# Swapping side chains on a minibinder for a bacterial VWA domain-containing protein

The target is a bacterial VWA domain-containing protein.

Target sequence: MATVDVLIAVDVEGAMSSQSLQNNVYLMDTNKFFGSYQEGQSELITKLRQGDRIIWSVSPIDPGTNVSISGFTGQAVGVNVTPTQNSDGSWTSLFSEAPPSPGTAIQYSVNLSFEGAQMSFDPFLVLAS

Starting minibinder: ENKLIRALYVAREFLVRTGLIEEDDPEYDALIEEARREFPAPVGPADEPAFGRAVRRFLRRLR

Every structure and outcome here reflects how a prediction model sees the interface, not a lab measurement.

## R17E + F51P

This variant is a poorer predicted binder than the starting design, which remains the reference for comparison. On the binder's helix 1, Arg17 hydrogen-bonds to target Ser57, while Phe51 on helix 3 lies against target Tyr26 and Gly40. Neither replacement holds a contact. Proline may also distort helix 3, where Val55 loses target Met28.

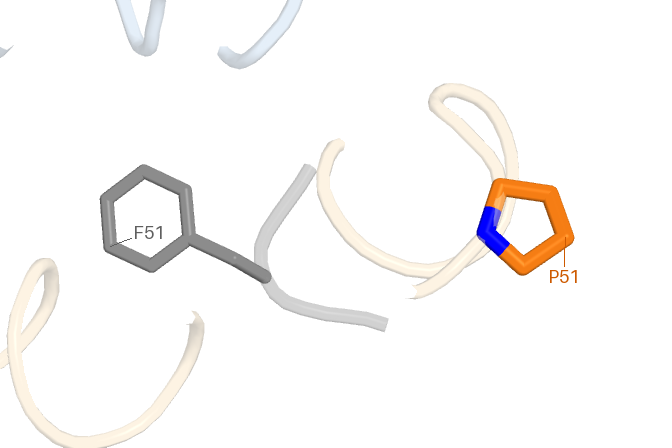
The F51P swap, with the old binder overlaid on the new pose and no target residue near enough to draw; close-ups show old side chains gray, new ones orange and target residues blue. Here and below, any dashes link polar atoms that lie close in one sampled model; a bond that most other predictions lack is treated as absent in the text.

## F14G + F51T

The pair is predicted to bind far worse. Binder Phe14, on helix 1, spreads across target Asp5, Val6, Leu7, Met28 and Thr30. Glycine only grazes target Leu7, probably leaving a largely nonpolar patch uncovered. Binder Thr51 keeps neither of the old ring's contacts, and the binder shifts position.

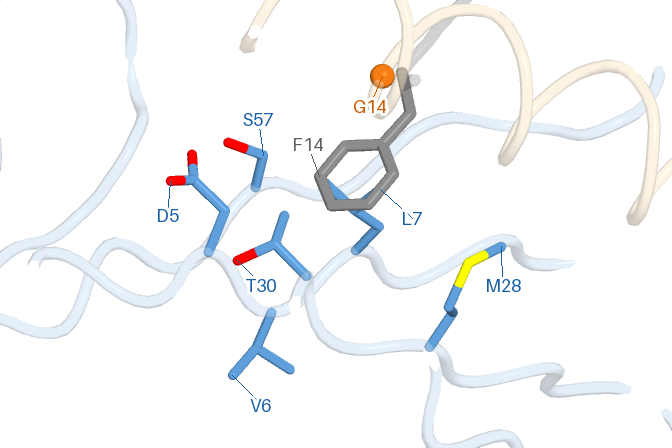
F14G beside target Asp5, Val6, Leu7, Met28 and Thr30.

## A7R + L15V + E48S

By the model, this variant is much less likely to bind. In the reference, binder Ala7 touches target Tyr26, binder Leu15 touches target Met28, and binder Glu48 meets target Asn23 and Asn24. The variant cannot be placed reliably, so there are no new contacts to explain the drop.

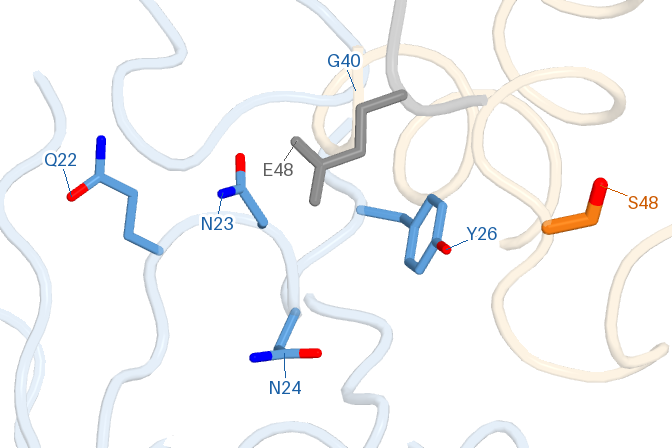
E48S overlaid on the reference pose, near target Asn23, Asn24 and Tyr26.

## K3E + L20G + L59M

Predicted binding is about the same, and the reference stays. The binder's Lys3 salt bridge to target Asp11 gives way to two neighboring negative charges, and loop position 20 loses target Thr30. Binder Met59 keeps target Met28 and adds Thr30, which may compensate. The salt bridge seems dispensable in this combination.

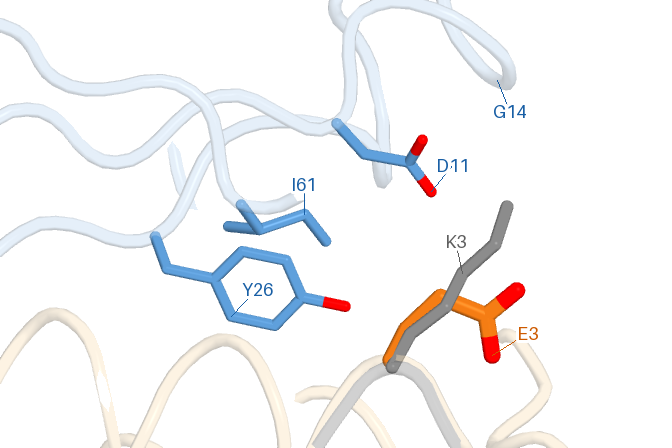
K3E with target Asp11, Tyr26 and Ile61.

## T18V + E48I

This variant is a far better predicted binder. On helix 3, Glu48 touches target Asn23 and hydrogen-bonds to the Asn24 backbone. Isoleucine gives up that bond but lies against target Asn23, Tyr26 and Gly40, and neighboring binder Asp47 also reaches Tyr26. On helix 1, Val18 replaces threonine's hydroxyl with a methyl group and stays against target Asp5.

A nonpolar side chain plausibly suits the tyrosine ring better than a carboxylate does, though neither swap is tested alone. Both carry forward into the new reference.

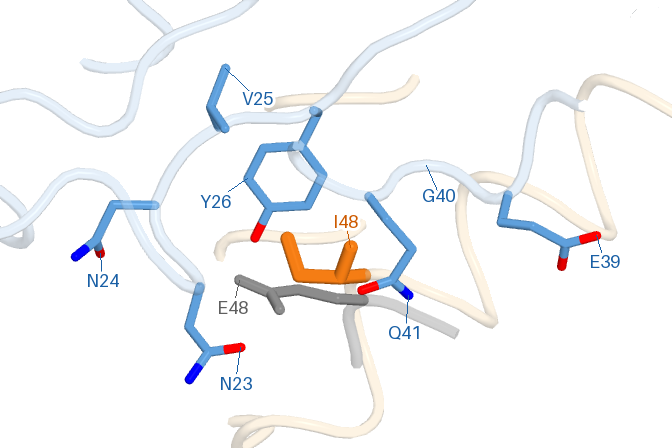
E48I among target Asn23, Asn24, Tyr26 and Gly40.

## F51N + R56N

The two asparagines make a much poorer predicted binder than the new reference. Binder Phe51 covers target Tyr26 and Met28, whereas Asn51 reaches only the tyrosine. Binder Arg56 forms a salt bridge with target Glu39, but Asn56 merely brushes target Ser36. Short polar side chains may leave helix 3 with too little grip.

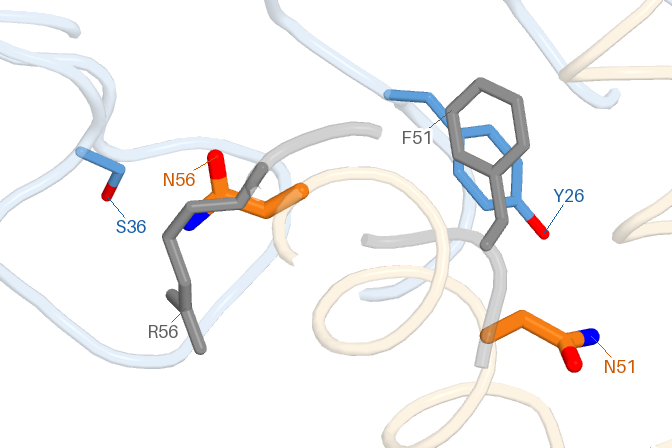
F51N and R56N near target Tyr26 and Ser36, with the old binder overlaid on the new pose.

## R6K + A11L + I48W

Together, these are predicted to bind far worse. Binder Lys6 makes a salt bridge to target Asp62, and Leu11 presses on target Leu7 and Met28, which alanine hardly reaches. Binder Trp48 hydrogen-bonds to target Asn23 but loses Gly40. The new contacts look useful, yet binder Phe14 and Leu15 lose packing, suggesting that added bulk displaces its neighbors.

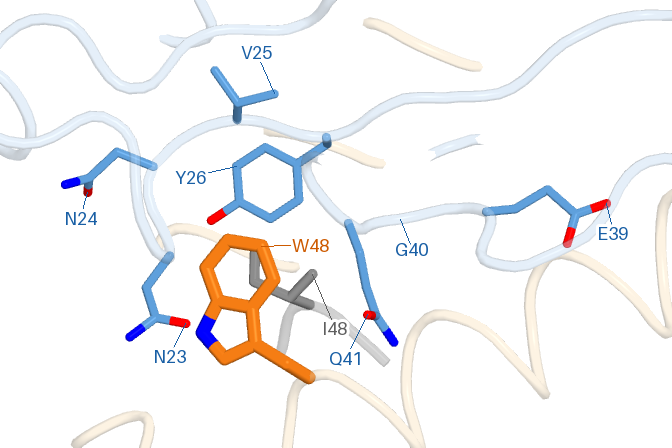
I48W beside target Asn23, Tyr26 and Gly40.

## F14W + I48E + G52R

The model finds this variant far less likely to bind. Binder Trp14 retains phenylalanine's partners and adds target Asp29. On helix 3, however, Glu48 loses isoleucine's contacts, Arg52 only skims target Gln41, and Arg56 loses its salt bridge. The trouble may lie on that helix, so tryptophan cannot be judged separately.

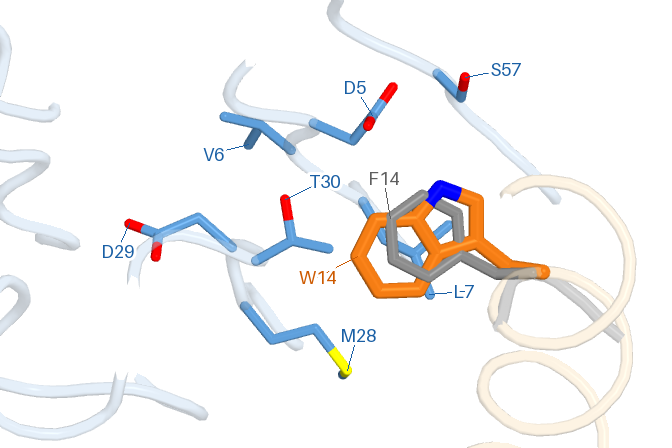
F14W over target Asp5, Val6, Leu7, Met28, Asp29 and Thr30.

## A7M + L15M

The two methionines leave predicted binding essentially unchanged and are not kept. On helix 1, Met7 adds target Ala9 to alanine's Tyr26 contact, and Met15 meets target Met28 just as leucine does. The binder shifts, and its Lys3 trades packing for hydrogen bonds to target Asn23 and Asn24. Gains and losses may cancel.

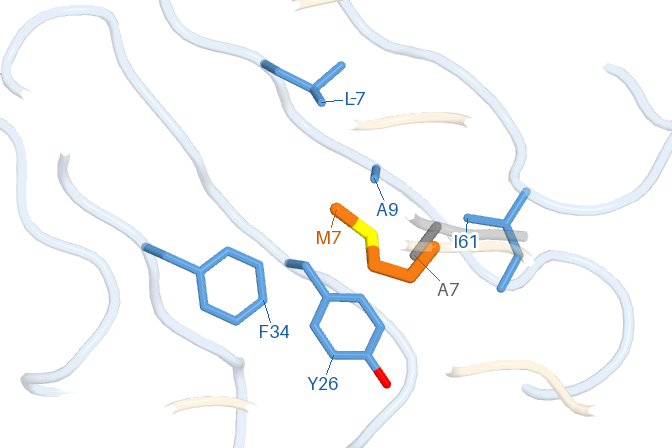
A7M near target Ala9, Tyr26, Phe34 and Ile61.

## K3N + A7L + R56H

This combination is predicted to bind worse. Binder Asn3 and His56 replace the salt bridges to target Asp11 and Glu39 with hydrogen bonds. Leucine at binder position 7 adds target Ile61, but Asp47, Ile48 and Phe51 on the binder all lose packing, which may outweigh that gain.

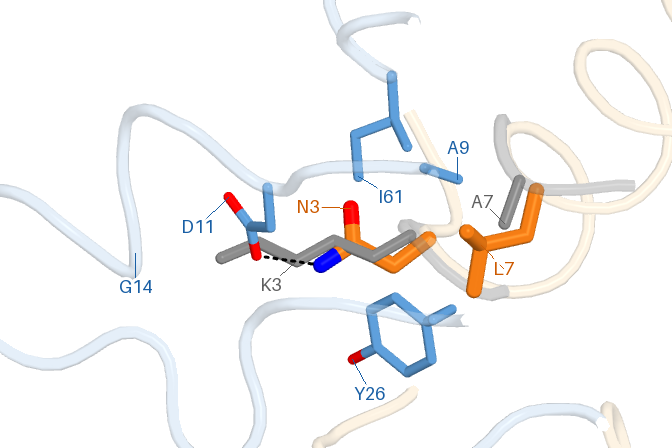
K3N and A7L with target Asp11, Tyr26 and Ile61.

## P49G + L59Y

The result is a poorer predicted binder. On helix 3, Tyr59 leaves leucine's partner, target Met28, for Thr30, Asn31 and Lys32, hydrogen-bonding to the backbone of the last two. Binder Pro49 has little contact to lose, but flexible glycine could loosen the helix: adjacent Ile48 lets go of target Tyr26 and Gly40.

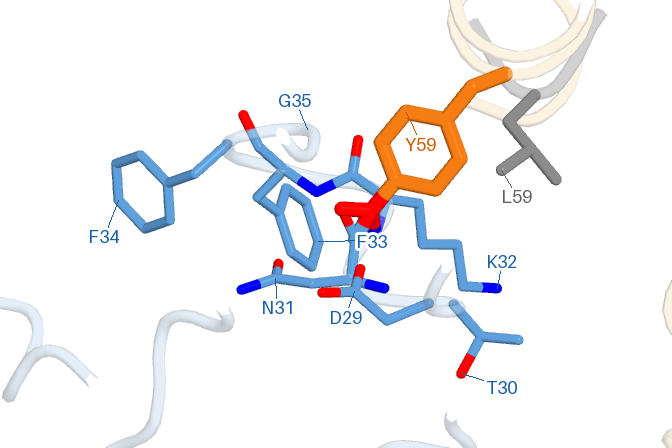
L59Y alongside target Thr30, Asn31 and Lys32.

## A11L + R63L

Binding is much less likely with this pair, by the model. Binder Leu11 again presses on target Leu7 and Met28, and the binder's last residue gains a backbone hydrogen bond to target Lys32. The pose moves. Both variants with Leu11 fare badly, hinting that this spot prefers a small residue, though neither isolates the swap.

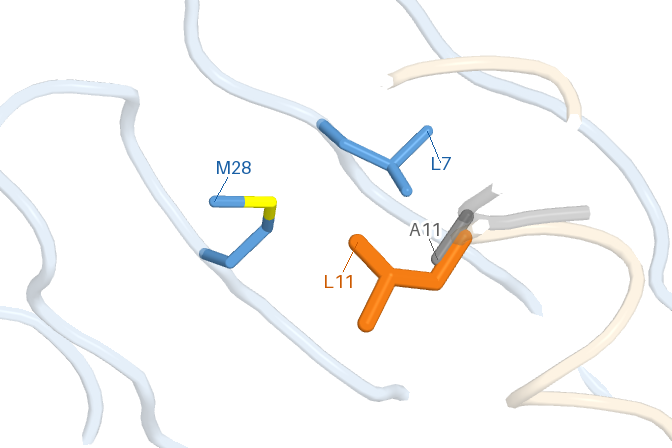
A11L facing target Leu7 and Met28.

## K3Y + L59A

This variant is predicted to bind worse. Binder Tyr3 still rests on target Asp11 and Ile61 but cannot form lysine's salt bridge. Binder Ala59 touches target Phe34 instead of Met28. Since an earlier variant tolerates a charge reversal at position 3, the shortened side chain at 59 is a plausible cause.

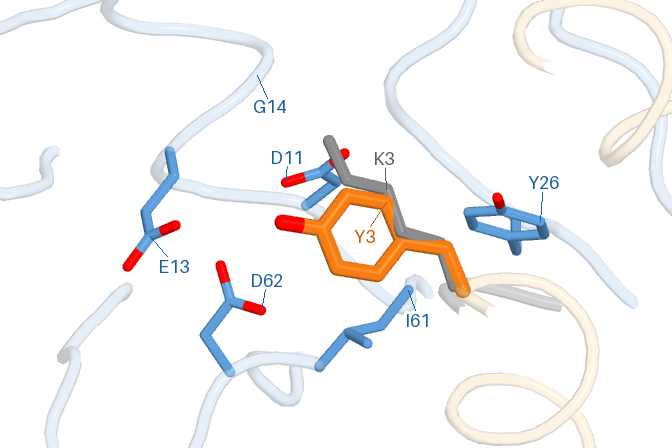
K3Y near target Asp11, Ile61 and Asp62.

## A7V + E38R + G52A

The trio gives a better predicted binder. On helix 1, Val7 keeps alanine's contact with target Tyr26 and adds Phe34 and Ile61. On helix 3, Gly52 scarcely reaches target Glu39 and Gly40, whereas Ala52 sits against Phe34. Position 38, on helix 2, has no lasting contact before or after.

The binder shifts, and its Lys3 gains hydrogen bonds to target Asn24 and the Asn23 backbone. Modest nonpolar additions around target Phe34 may explain the gain, as may alanine's preference for helices. All three swaps join the reference.

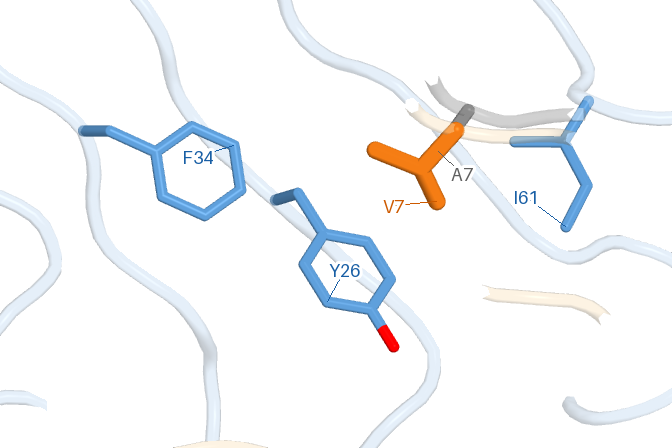
A7V among target Tyr26, Phe34 and Ile61.

## V18R + V55W + R56K

Against the updated reference, this variant is predicted to bind much worse. Binder Arg18 gains a salt bridge to target Asp5 but loses Thr30, and Trp55 adds target Met28 and a bond to the Phe33 backbone. Binder Lys56, however, loses arginine's packing and hydrogen bond with target Phe34. Helix 1 also sheds contacts, perhaps because the larger residues prop it away.

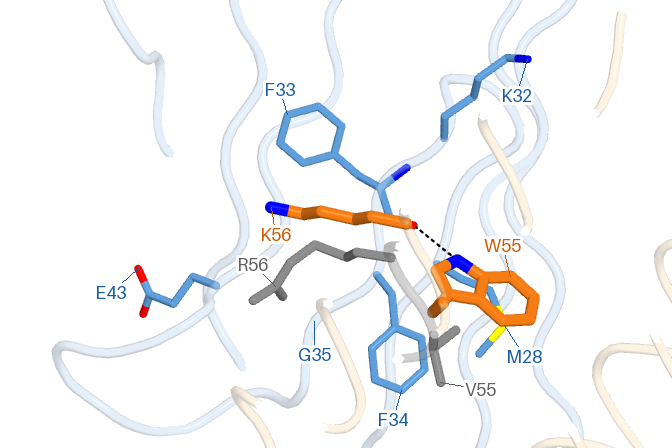
V55W and R56K with target Met28, Lys32, Phe33 and Phe34.

## R6F + V7W + V10L

These helix 1 swaps yield a far poorer predicted binder. Phe6 forfeits the salt bridge to target Asp62, Trp7 loses target Tyr26 and Phe34, and Leu10 leaves target Leu7 for Ala9 and Ser59. The pose changes, suggesting that this face cannot accommodate so much bulk.

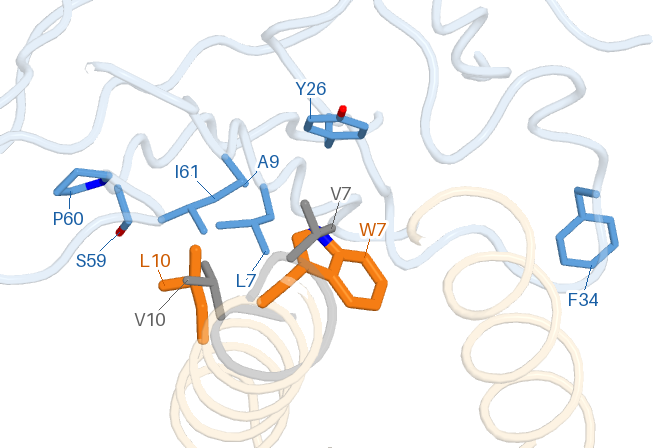
V7W and V10L near target Leu7, Ala9, Tyr26, Phe34, Ser59 and Ile61.

## K3L + F51M + R56S

The model makes this variant far less likely to bind. Binder Leu3 touches target Ile61 but cannot make lysine's polar bonds to Asp11, Asn23 and Asn24. Binder positions 51 and 56 both come away from target Phe34, so the two contacting helices probably weaken together.

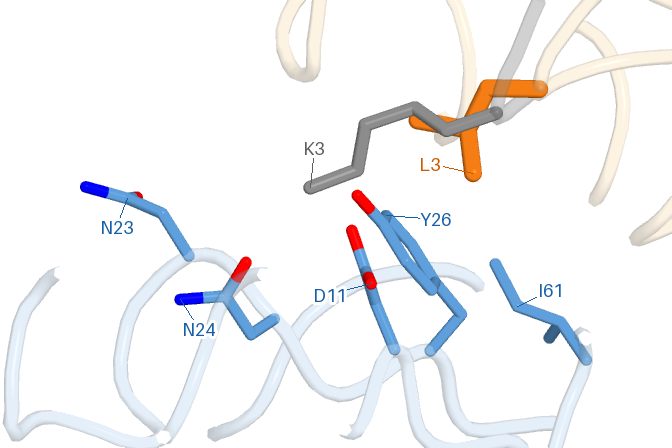
K3L beside target Asp11, Asn23, Asn24 and Ile61.

## K3N + R56L + L62D

Predicted binding is far worse. Binder Asn3 hydrogen-bonds to target Asp11 but misses Asn23 and Asn24. Binder Leu56 loses target Phe34, and Asp62 in the binder's tail loses leucine's backbone bond to target Lys32. The binder shifts and its Phe51 also leaves Phe34, suggesting that the lost bonds help hold helix 3 in place.

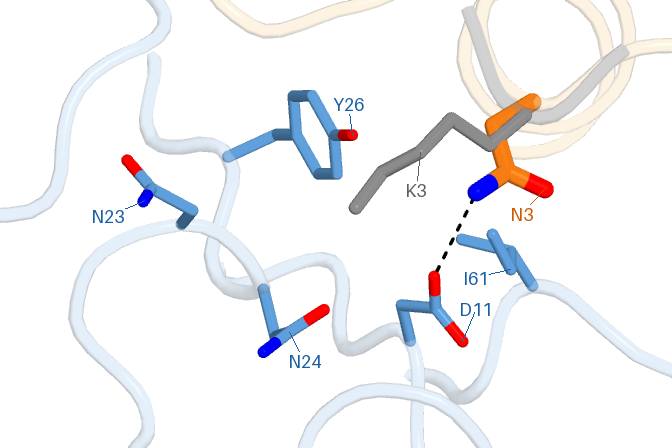
K3N with target Asp11, Asn23, Asn24 and Ile61.

## The design with A7V + T18V + E38R + E48I + G52A

The best design overall carries these five swaps. It is a far better predicted binder than the start, with a confidently modelled interface.

Final sequence: ENKLIRVLYVAREFLVRVGLIEEDDPEYDALIEEARRRFPAPVGPADIPAFARAVRRFLRRLR

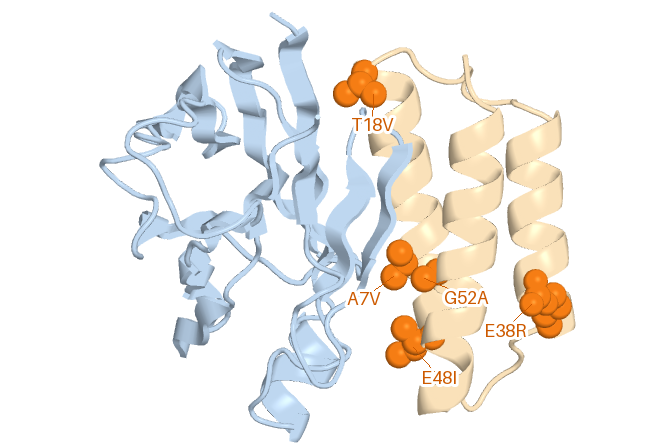
The final complex, with the target pale blue, the binder pale orange and side chains that differ from the start as orange spheres.

## What this target wants from a binder

The predictions favor closely fitting nonpolar side chains on two helices, though swaps always come in groups, so single-position preferences are inferences. On binder helix 1, aromatic Phe14 covers the strands around target Leu7 and Met28, supported by compact Val7, Val10, Ala11 and Val18, along with Leu15. On helix 3, the model favors nonpolar Ile48 by target Asn23, then Phe51, Ala52 and Val55 around target Phe34, and a leucine-sized residue at 59 reaching target Met28.

Polar contacts complete the predicted interface. Binder Arg56 bonds to the target's Phe34 backbone, and every variant replacing it fares worse. Binder Lys3 and Arg6 pair with target Asp11 and Asp62, although the need for Lys3 is less certain.

The predictions argue against stripping the rings from binder positions 14 and 51, enlarging Ala11, returning glutamate to 48, or putting tryptophan at 7, 48 or 55. A bigger side chain can add contacts of its own while its neighbors lose theirs.